User: What is the target, and where does the antibody sit on it?

Reply: It is Prp, a ribosomal processing cysteine protease from Clostridia. The site spans a helix, neighbouring strands and loops, and is rich in charged residues. All structures and binding effects here are model predictions, not experimental findings.

User: The target sequence is: MIWVTVVRTKDNQIRSFQVSGHAEYAESGQDIVCSAVSALTITTINALSMYTSQVFETDADEESGCITVNFTEPLNHDGELLVNSMILGLRTIENEYNDEYIHVDFREV

The starting antibody Fv is: VH: QVQLVQSGAEVKKPGASVKVSCKAFGYIFTDYNLHWVRQAPGQGLEWVGWIDPLVPDQKYAQKFQGRVTMTRDTSISTAYMELSRLRSDDTAVYYCARRGIEERSLYFDVWGQGTMVTVSS VL: DIQMTQSPSSVSASVGDRVTIACRASQDIRNSLNWYQQRPGKAPQLLIYAADNLESGVPSRFSGSGSGTDFTLTINSLQPEDFATYYCQQSYSTPWTFGGGTKLEIK

Here is the predicted structure of the unmutated complex.
Amino acid sequence: MIWVTVVRTKDNQIRSFQVSGHAEYAESGQDIVCSAVSALTITTINALSMYTSQVFETDADEESGCITVNFTEPLNHDGELLVNSMILGLRTIENEYNDEYIHVDFREV
Amino acid sequence: QVQLVQSGAEVKKPGASVKVSCKAFGYIFTDYNLHWVRQAPGQGLEWVGWIDPLVPDQKYAQKFQGRVTMTRDTSISTAYMELSRLRSDDTAVYYCARRGIEERSLYFDVWGQGTMVTVSS
Amino acid sequence: DIQMTQSPSSVSASVGDRVTIACRASQDIRNSLNWYQQRPGKAPQLLIYAADNLESGVPSRFSGSGSGTDFTLTINSLQPEDFATYYCQQSYSTPWTFGGGTKLEIK
């Protein structure tokens, strides 16, 4: 099961997101979903770094496959666009696989 | 306060259509899928389908394929369920319910008050 | 589709009694089992999620247990407001399915 957690403030500012993968549920369908989620997540992080001035930090745990991105400054326009595009894609994958392989969760701080 | 507020009761004739609304308050409407669940008088709960208001996307129970349409208007945080070619056995209370998530589990954490749809000749 | 079977279909009990309601899944659903309470004329309300977690605001006299295929809702020391219909529901695989309900009536 893949878990995506997006943390927002009360005024809807995204502060962080986390993507964690769990091979425990991996079979024929899990490999395809893991690849799609990884491509979206990694491309978004690389685009933030290469194409925008957005300030953020990443933490990756190789053992768990968990990636955390913390926005140490508020999302600028380009950062918000890229992160929202990633969320749209992740929700589309969640729906395509009937909630069986990935969940996207939103939390408020 | 998080809540779902549904439109009022409807009385319809067989063959007609009904459109029930569900307005969301107190949360970001596009963050959560909304499900529709119905309950015939004196009976249990029956799942109709869900809508993702963000993408958007929908899925319907096979029983309702071709007769149900779920839509939404994000500008007013409102979801709709339209059921066509009504029959007397469609008489039920129709609920909207928000799909919640906690501790790797999915559930219906917020329910609308229900909308009674009566189909009578 | 995963079939959910509740028993009993109804039970009569008195205030202060202990009641146990069973729910059985047609296949292993791990802990993906939720319990709802529906008072007469009202929408269902979440009581318990993931087999044994109480939703916020639910009294501690309610408890859930079980995993796999066999699940139990227990109500200790019934109160007047507990007379309602109770539904289990699996969220392991779509379509999500409900048990047939257990009506708890005052004796």
């Amino acid at each position: 099961m893949i878990w995506v957690t997006v943390v927002r403030t009360k005024d809807n500012q995204i502060r962080s997101f986390q993507v964690s993968g769990h091979a425990e549920y991996a079979e024929s369908g899990q490999d395809i979903v893991c690849s799609a989620v990884s491509a979206l997540t990694i491309t978004t992080i690389n685009a933030l770094s290469m194409y925008t001035s957005q300030v953020f930090e990443t933490d990756a745990d190789e053992e768990s496959g968990c990636i955390t991105v913390n926005f140490t400054e508020p999302l600028n326009h380009d950062g918000e666009l890229l992160v929202n595009s990633m969320i749209l894609g992740l929700r589309t994958i969640e729906n395509e696989y009937n909630d069986e392989y990935i969940h996207v969760d939103f939390r408020e701080v | 306060q998080v809540q779902l507020v549904q439109s009022g009761a409807e009385v319809k004739k067989p063959g007609a259509s009904v459109k029930v609304s569900c307005k969301a308050f107190g949360y970001i409407f596009t963050d959560y899928n909304l499900h529709w669940v119905r309950q015939a008088p004196g009976q249990g709960l029956e799942w109709v389908g869900w809508i993702d208001p963000l993408v958007p996307d929908q899925k319907y129970a096979q029983k309702f394929q071709g007769r149900v349409t779920m839509t939404r208007d994000t500008s007013i945080s409102t979801a709709y369920m339209e059921l066509s070619r009504l029959r007397s056995d469609d008489t039920a209370v129709y609920y909207c319910a928000r799909r919640g998530i906690e501790e790797r589990s999915l559930y219906f954490d917020v329910w609308g008050q229900g909308t009674m749809v009566t189909v009578s000749s | 589709d995963i079939q959910m079977t509740q028993s009993p279909s109804s039970v009569s009990a008195s205030v202060g009694d202990r009641v146990t309601i069973a729910c059985r899944a047609s296949q292993d659903i791990r802990n993906s089992l939720n319990w709802y309470q529906q008072r007469p004329g009202k929408a269902p309300q979440l009581l318990i999620y993931a087999a044994d977690n109480l939703e916020s605001g639910v009294p501690s006299r309610f408890s859930g247990s079980g995993s796999g295929t066999d699940f139990t809702l227990t109500i200790n020391s019934l109160q007047p407001e507990d007379f309602a219909t109770y539904y289990c529901q699996q969220s392991y695989s779509t379509p999500w399915t409900f048990g047939g309900g257990t009506k708890l009536e005052i004796k």

How are residues labelled?

Reply: H: and L: mark the antibody's heavy and light chains, and target residues have no prefix. Numbering runs sequentially along each chain, without an antibody numbering scheme.

User: Up, down or flat: how does H:V55Y affect binding?

Reply: Sharply down, by prediction. H:Val55 in CDR-H2 rests against Arg91 on the target helix. Tyrosine may be too bulky there, but the variant has no reliable pose to confirm that.

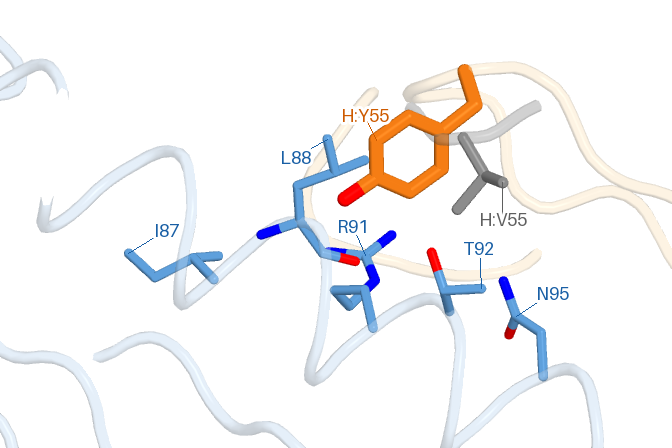
H:V55Y with Ile87, Leu88, Arg91, Thr92 and Asn95, showing the old side chain in gray, the new in orange and target residues in blue. Each close-up shows one of several predicted models, with close polar atoms joined by dashes; the description keeps to bonds found in a majority of the models.

User: How would you describe the impact of H:D52S, H:R99Y and H:S105F together?

Reply: Strongly negative, the model suggests. H:Asp52 originally forms a salt bridge with Arg91, H:Arg99 pairs with Glu94 and Asp99, and H:Ser105 grazes Trp3. Removing complementary charges is a plausible cause, though the new arrangement is uncertain.

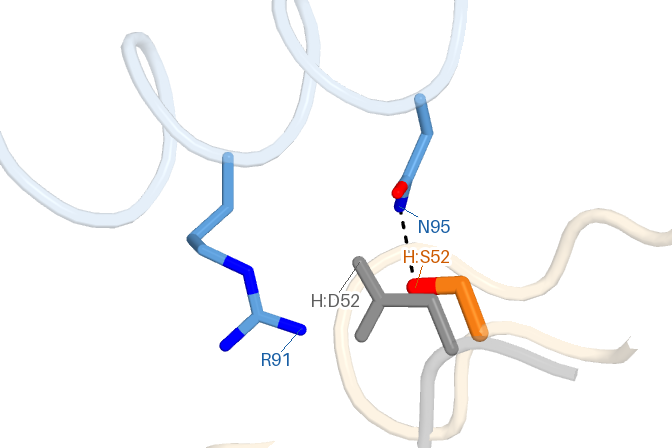
H:D52S beside Arg91 and Asn95.

User: Could H:D52L with H:P53W cost the binder some grip?

Reply: Yes, the predicted grip loosens greatly. Leucine cannot replace H:Asp52's bonds to Arg91 and Asn95, and tryptophan adds bulk where H:Pro53 only brushes Arg91. Either could be responsible, and no dependable pose emerges.

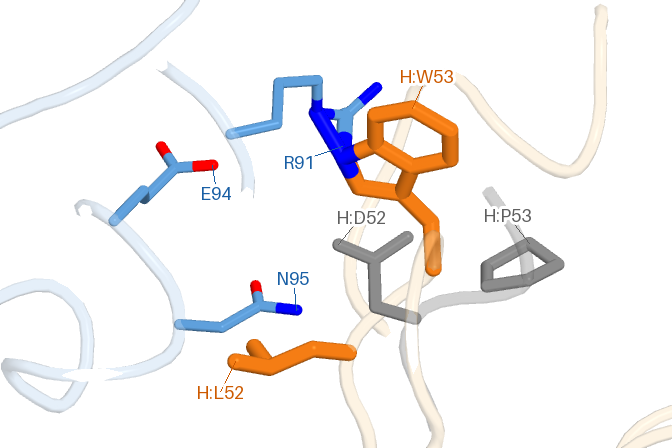
H:D52L and H:P53W near Arg91, Glu94 and Asn95.

User: Is H:L54W likely to gain or lose affinity?

Reply: Likely neither; predicted affinity holds. Tryptophan keeps leucine's packing against Leu88 and Arg91 and also reaches Ile87. Elsewhere, L:Thr94 gains a hydrogen bond to Asn98 while H:Ile28 leaves Asn12. The changes seem to balance, and the mutation is not kept.

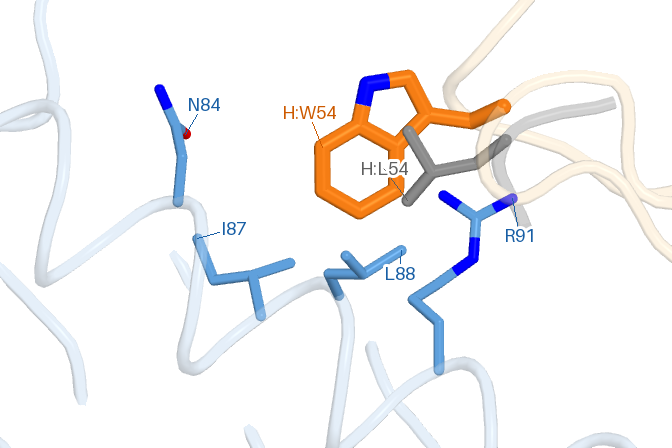
H:L54W among Asn84, Ile87, Leu88 and Arg91.

User: Does combining H:T30W, H:D31Q and L:T94L gain or lose affinity against the best design so far?

Reply: It loses predicted affinity. H:Trp30 adds packing on Phe106, and L:Leu94 settles against Asn98 and Asp99. However, H:Gln31 trades the Arg8 salt bridge for hydrogen bonds to Arg8 and Asn12, and H:Asn33 loses its bond to Asn95. The extra packing may not repay these losses.

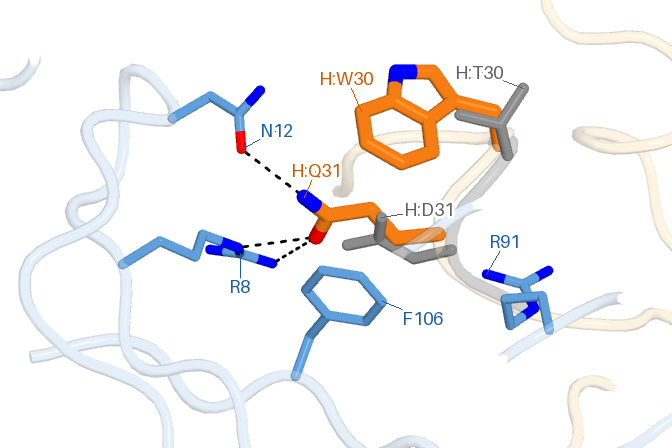
H:D31Q and H:T30W with Arg8, Asn12, Arg91 and Phe106.

User: Up, down or flat for H:N33Y with H:F108L?

Reply: Up, in the prediction. H:Asn33 in CDR-H1 hydrogen-bonds to Arg91 and Asn95. Tyrosine keeps the Asn95 bond and lays its ring against Arg91 and Glu94, although CDR-H3 loses some packing on His103 and Asp99. Better coverage of the helix may explain the gain, but H:Leu108, which has no steady target contact, could help indirectly. Both mutations carry forward.

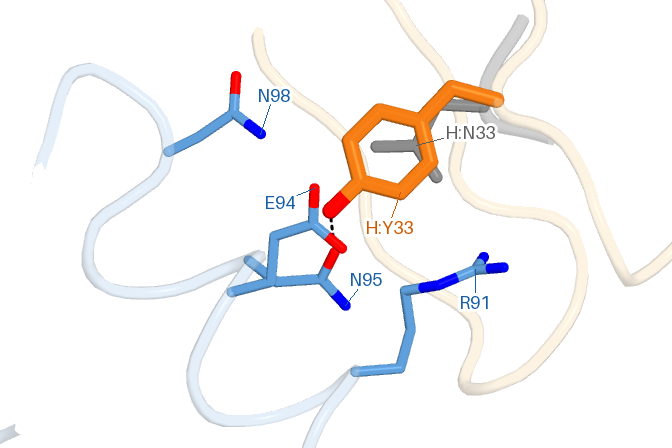
H:N33Y beside Arg91, Glu94, Asn95 and Asn98.

User: What is the impact of H:K59H?

Reply: Negative, according to the model. In the best design so far, H:Lys59 forms a salt bridge with Asp99. Histidine, shorter and mostly neutral, merely skims Asn98, so the lost charge pair probably explains the drop.

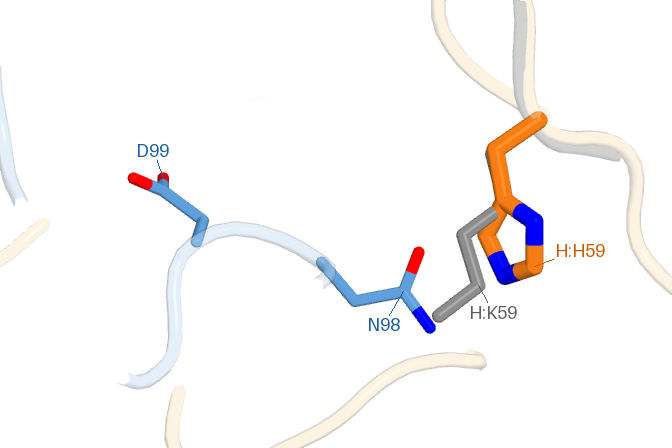
H:K59H near Asn98 and Asp99.

User: Could H:R104H loosen the grip?

Reply: No, the modelled grip stays about the same. Arginine and histidine both lie against Trp3, suggesting that this CDR-H3 contact needs no positive charge. H:Arg104 stays.

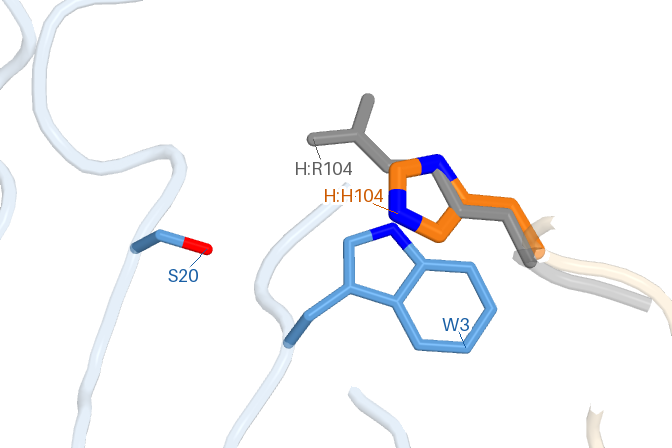
H:R104H with Trp3 and Ser20.

User: Assess whether H:Y32K, H:L54F and H:R104H together gain or lose affinity.

Reply: They are expected to lose affinity. H:Lys32 replaces marginal tyrosine contacts with a salt bridge to Asp105, H:Phe54 adds Ile87, and H:His104 retains Trp3. H:Glu102 also pairs with Arg107, but H:Ile28 comes away from Arg8 and Asn12. This step alone cannot assign the cost to one mutation.

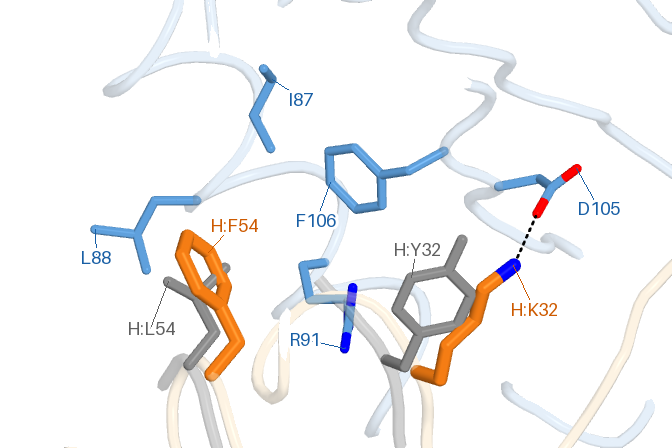
H:L54F and H:Y32K with Ile87, Leu88, Arg91, Asp105 and Phe106.

User: Does a variant with H:Y33E, H:L54Q and H:R104F gain or lose affinity?

Reply: It loses a great deal of predicted affinity and cannot be placed reliably. Glutamate removes the ring covering the helix and may repel Glu94, while glutamine puts a polar group where leucine meets Leu88. Whether phenylalanine still reaches Trp3 is unknown.

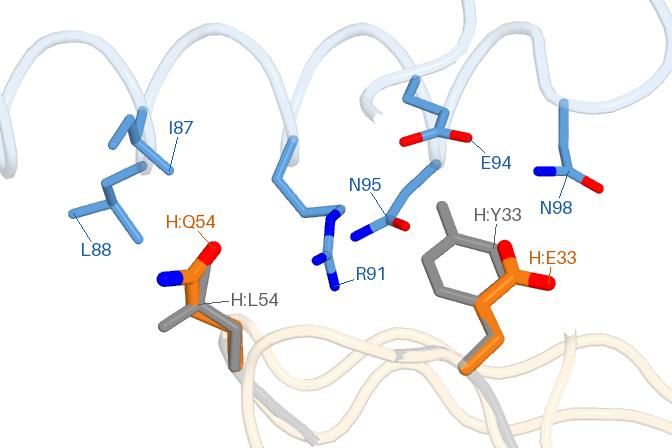
H:Y33E and H:L54Q overlaid on the earlier design's pose, near Leu88, Arg91, Glu94 and Asn95.

User: Is binding up, down or flat with H:D31P, H:R99K and H:I101P?

Reply: Far down, as computed, with no trustworthy pose. Beforehand, H:Asp31 pairs with Arg8, H:Arg99 pairs with Glu94, and H:Ile101 sits against Trp3 and Asp105. Prolines may distort both loops, and lysine keeps arginine's charge without its hydrogen-bonding geometry.

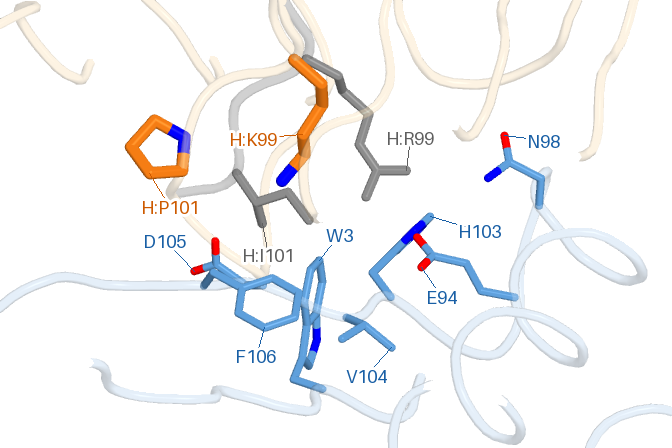
H:I101P and H:R99K overlaid on the earlier design's pose, near Trp3, Glu94, His103 and Asp105.

User: How would you describe the impact of H:L54F alone?

Reply: Negative, by prediction. Phenylalanine adds Ile87 to leucine's contacts, but H:Ile28 again leaves Arg8 and Asn12, hinting at a shifted fit. Since the larger tryptophan is tolerated in the starting design, size alone is no explanation. This mutation may also account for the drop in the step containing H:Y32K.

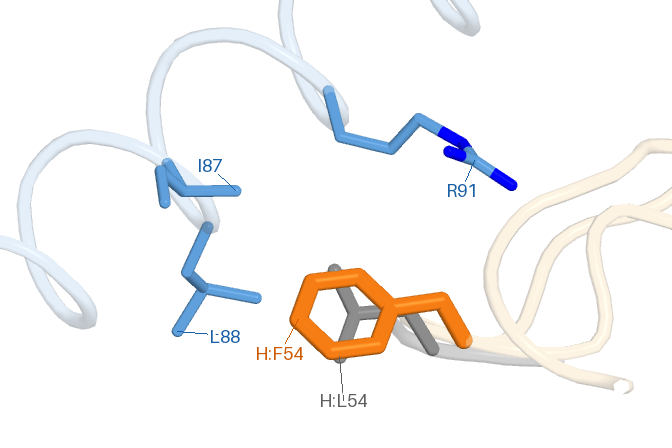
H:L54F beside Ile87, Leu88 and Arg91.

User: Could H:V55L with H:R104H cost some grip?

Reply: Yes, the computed grip is far weaker. H:Leu55 meets Asn95 where valine meets Arg91, and H:His104 stays on Trp3. Despite added packing on Asp99 and His103, CDR-H1 loses contacts with Arg8, Asn12 and Arg91, and H:Asp52 ends up near the like-charged Glu94. As H:R104H alone is neutral, leucine may be shifting the loop into that repulsion.

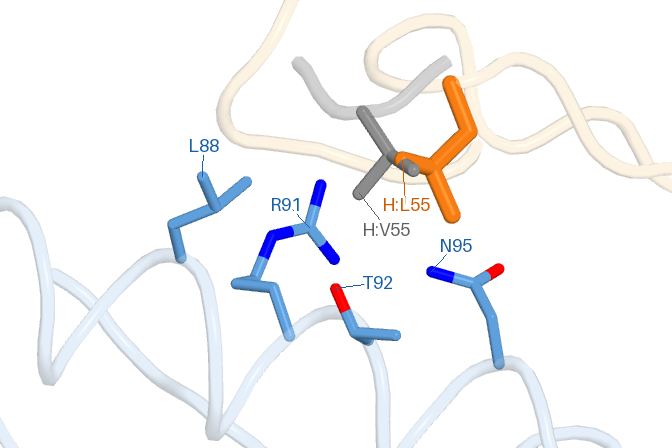
H:V55L among Leu88, Arg91, Thr92 and Asn95.

User: Are H:L54V, H:R99M and L:S93D together likely to gain or lose affinity?

Reply: A large loss is predicted, and the pose is unresolved. Methionine cannot keep H:Arg99's salt bridge to Glu94, and valine has less reach toward Leu88 and Arg91. Aspartate also brings negative charge where L:Ser93 brushes Asp99. Any of these could contribute.

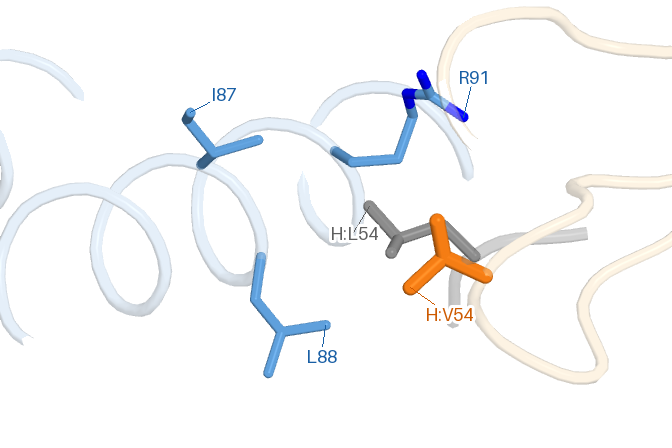
H:L54V overlaid on the earlier design's pose, with Ile87, Leu88 and Arg91.

User: Explain whether H:D52N, H:V55L and H:D57G gain or lose affinity against the best design so far.

Reply: Together they gain predicted affinity. H:Asn52 gives up the Arg91 salt bridge but hydrogen-bonds to Arg91 and Asn95. H:Leu55 moves onto Thr92 and Asn95, while H:Gly57 largely releases Asn95. H:Pro56 gains a backbone hydrogen bond with Asn95, and H:Tyr33 bonds to Glu94.

CDR-H1 loses the same contacts as in the earlier H:V55L step, so those losses seem affordable. A neutral H:Asn52 may avoid repelling Glu94, and glycine may let the loop accommodate leucine, but neither effect is isolated. All three mutations carry forward.

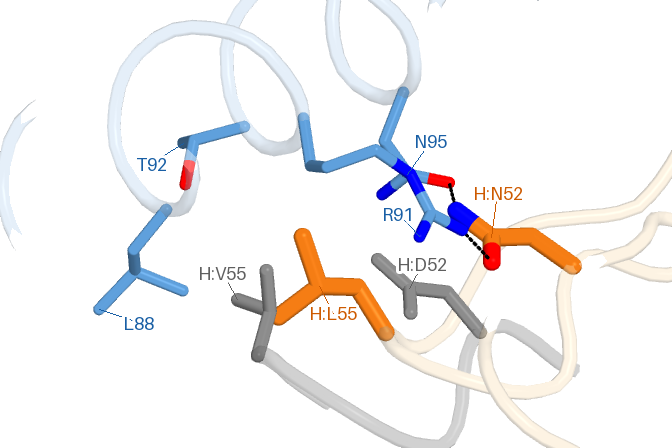
H:D52N and H:V55L with Leu88, Arg91, Thr92 and Asn95.

User: Up, down or flat for H:Y32K alone?

Reply: Up, the model predicts. Tyrosine hardly reaches Phe106, whereas lysine forms a salt bridge with Asp105 and a hydrogen bond to the Phe106 backbone. Its long, charged side chain appears to suit this strand, outweighing H:Asn52's lost bond to Arg91. The mutation is kept.

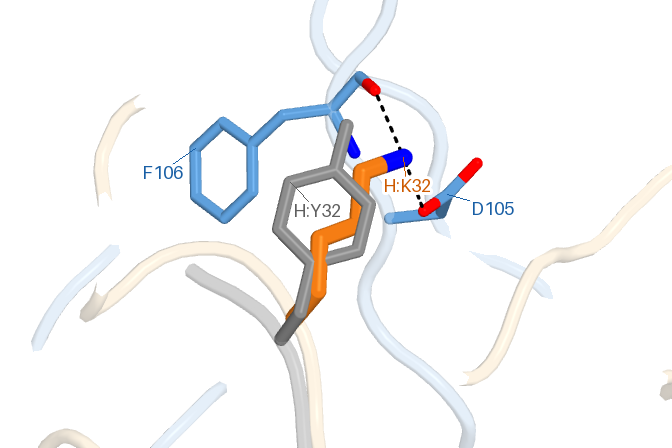
H:Y32K beside Asp105 and Phe106.

User: What impact do H:I28V, H:Y33L and H:E102P have together?

Reply: A strongly negative one, as modelled. H:Leu33 keeps tyrosine's Asp99 contact but loses its packing and hydrogen bond with Glu94. H:Pro102, replacing a glutamate that grazes Arg107, settles on Trp3, His103 and Asp105, while H:Ile101 and H:Arg104 lose Trp3. H:Val28 remains peripheral. The Glu94 loss and rearranged CDR-H3 are both plausible causes.

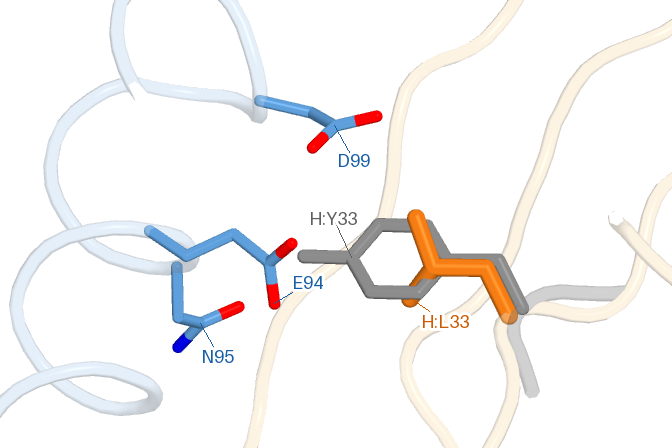
H:Y33L near Glu94, Asn95 and Asp99.

User: Could H:D31G, H:Y33L and H:L54I weaken the grip?

Reply: Yes, the predicted grip weakens severely, leaving no credible pose. Glycine cannot pair with Arg8 as aspartate does, leucine lacks the hydroxyl for Glu94, and isoleucine may fit differently against Arg91. Their effects cannot be separated.

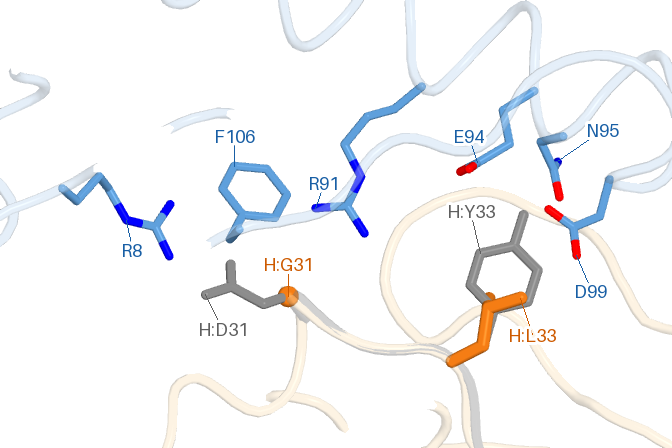
H:Y33L and H:D31G overlaid on the earlier design's pose, near Arg8, Arg91, Glu94, Asp99 and Phe106.

User: Which design is best overall?

Reply: The one carrying H:Y32K, H:N33Y, H:D52N, H:V55L, H:D57G and H:F108L. It is predicted to bind far better than the start, with a confidently modelled interface.

Its sequence is: VH: QVQLVQSGAEVKKPGASVKVSCKAFGYIFTDKYLHWVRQAPGQGLEWVGWINPLLPGQKYAQKFQGRVTMTRDTSISTAYMELSRLRSDDTAVYYCARRGIEERSLYLDVWGQGTMVTVSS VL: DIQMTQSPSSVSASVGDRVTIACRASQDIRNSLNWYQQRPGKAPQLLIYAADNLESGVPSRFSGSGSGTDFTLTINSLQPEDFATYYCQQSYSTPWTFGGGTKLEIK

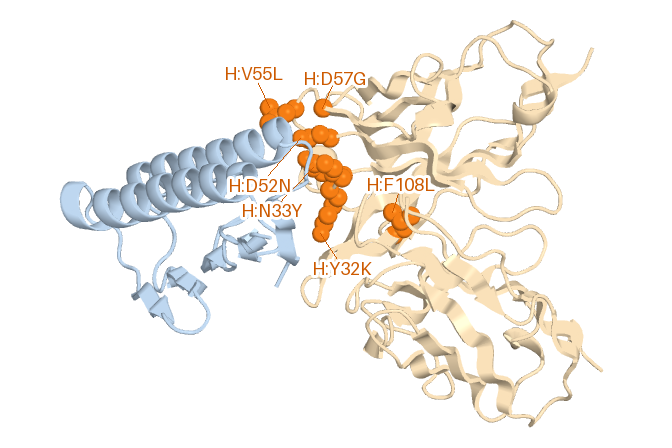
The final complex, with the target pale blue, the binder pale orange and side chains that differ from the start as orange spheres.

User: What does this target want from a binder?

Reply: The predictions favor complementary charges: H:Asp31 facing Arg8, H:Lys32 facing Asp105, H:Arg99 facing Glu94 and Asp99, and H:Lys59 at the acidic loop, where it ends up paired with Glu100.

Along the helix, they favor a hydrogen-bonding aromatic at H:Tyr33 and aliphatic packing from H:Leu54. Neutral, polar H:Asn52, hydrophobic H:Leu55 and flexible H:Gly57 work as a set around Thr92 and Asn95. On the strands, hydrophobic H:Ile101 and H:Leu106 cover Trp3 and His103.

They disfavor H:L54F, H:V55Y and H:K59H, and H:V55L fares badly in the variant lacking its CDR-H2 partners. Replacing H:Asp31, H:Tyr33 or H:Arg99, or putting proline into CDR-H3, also looks risky, though that evidence comes only from combined mutations.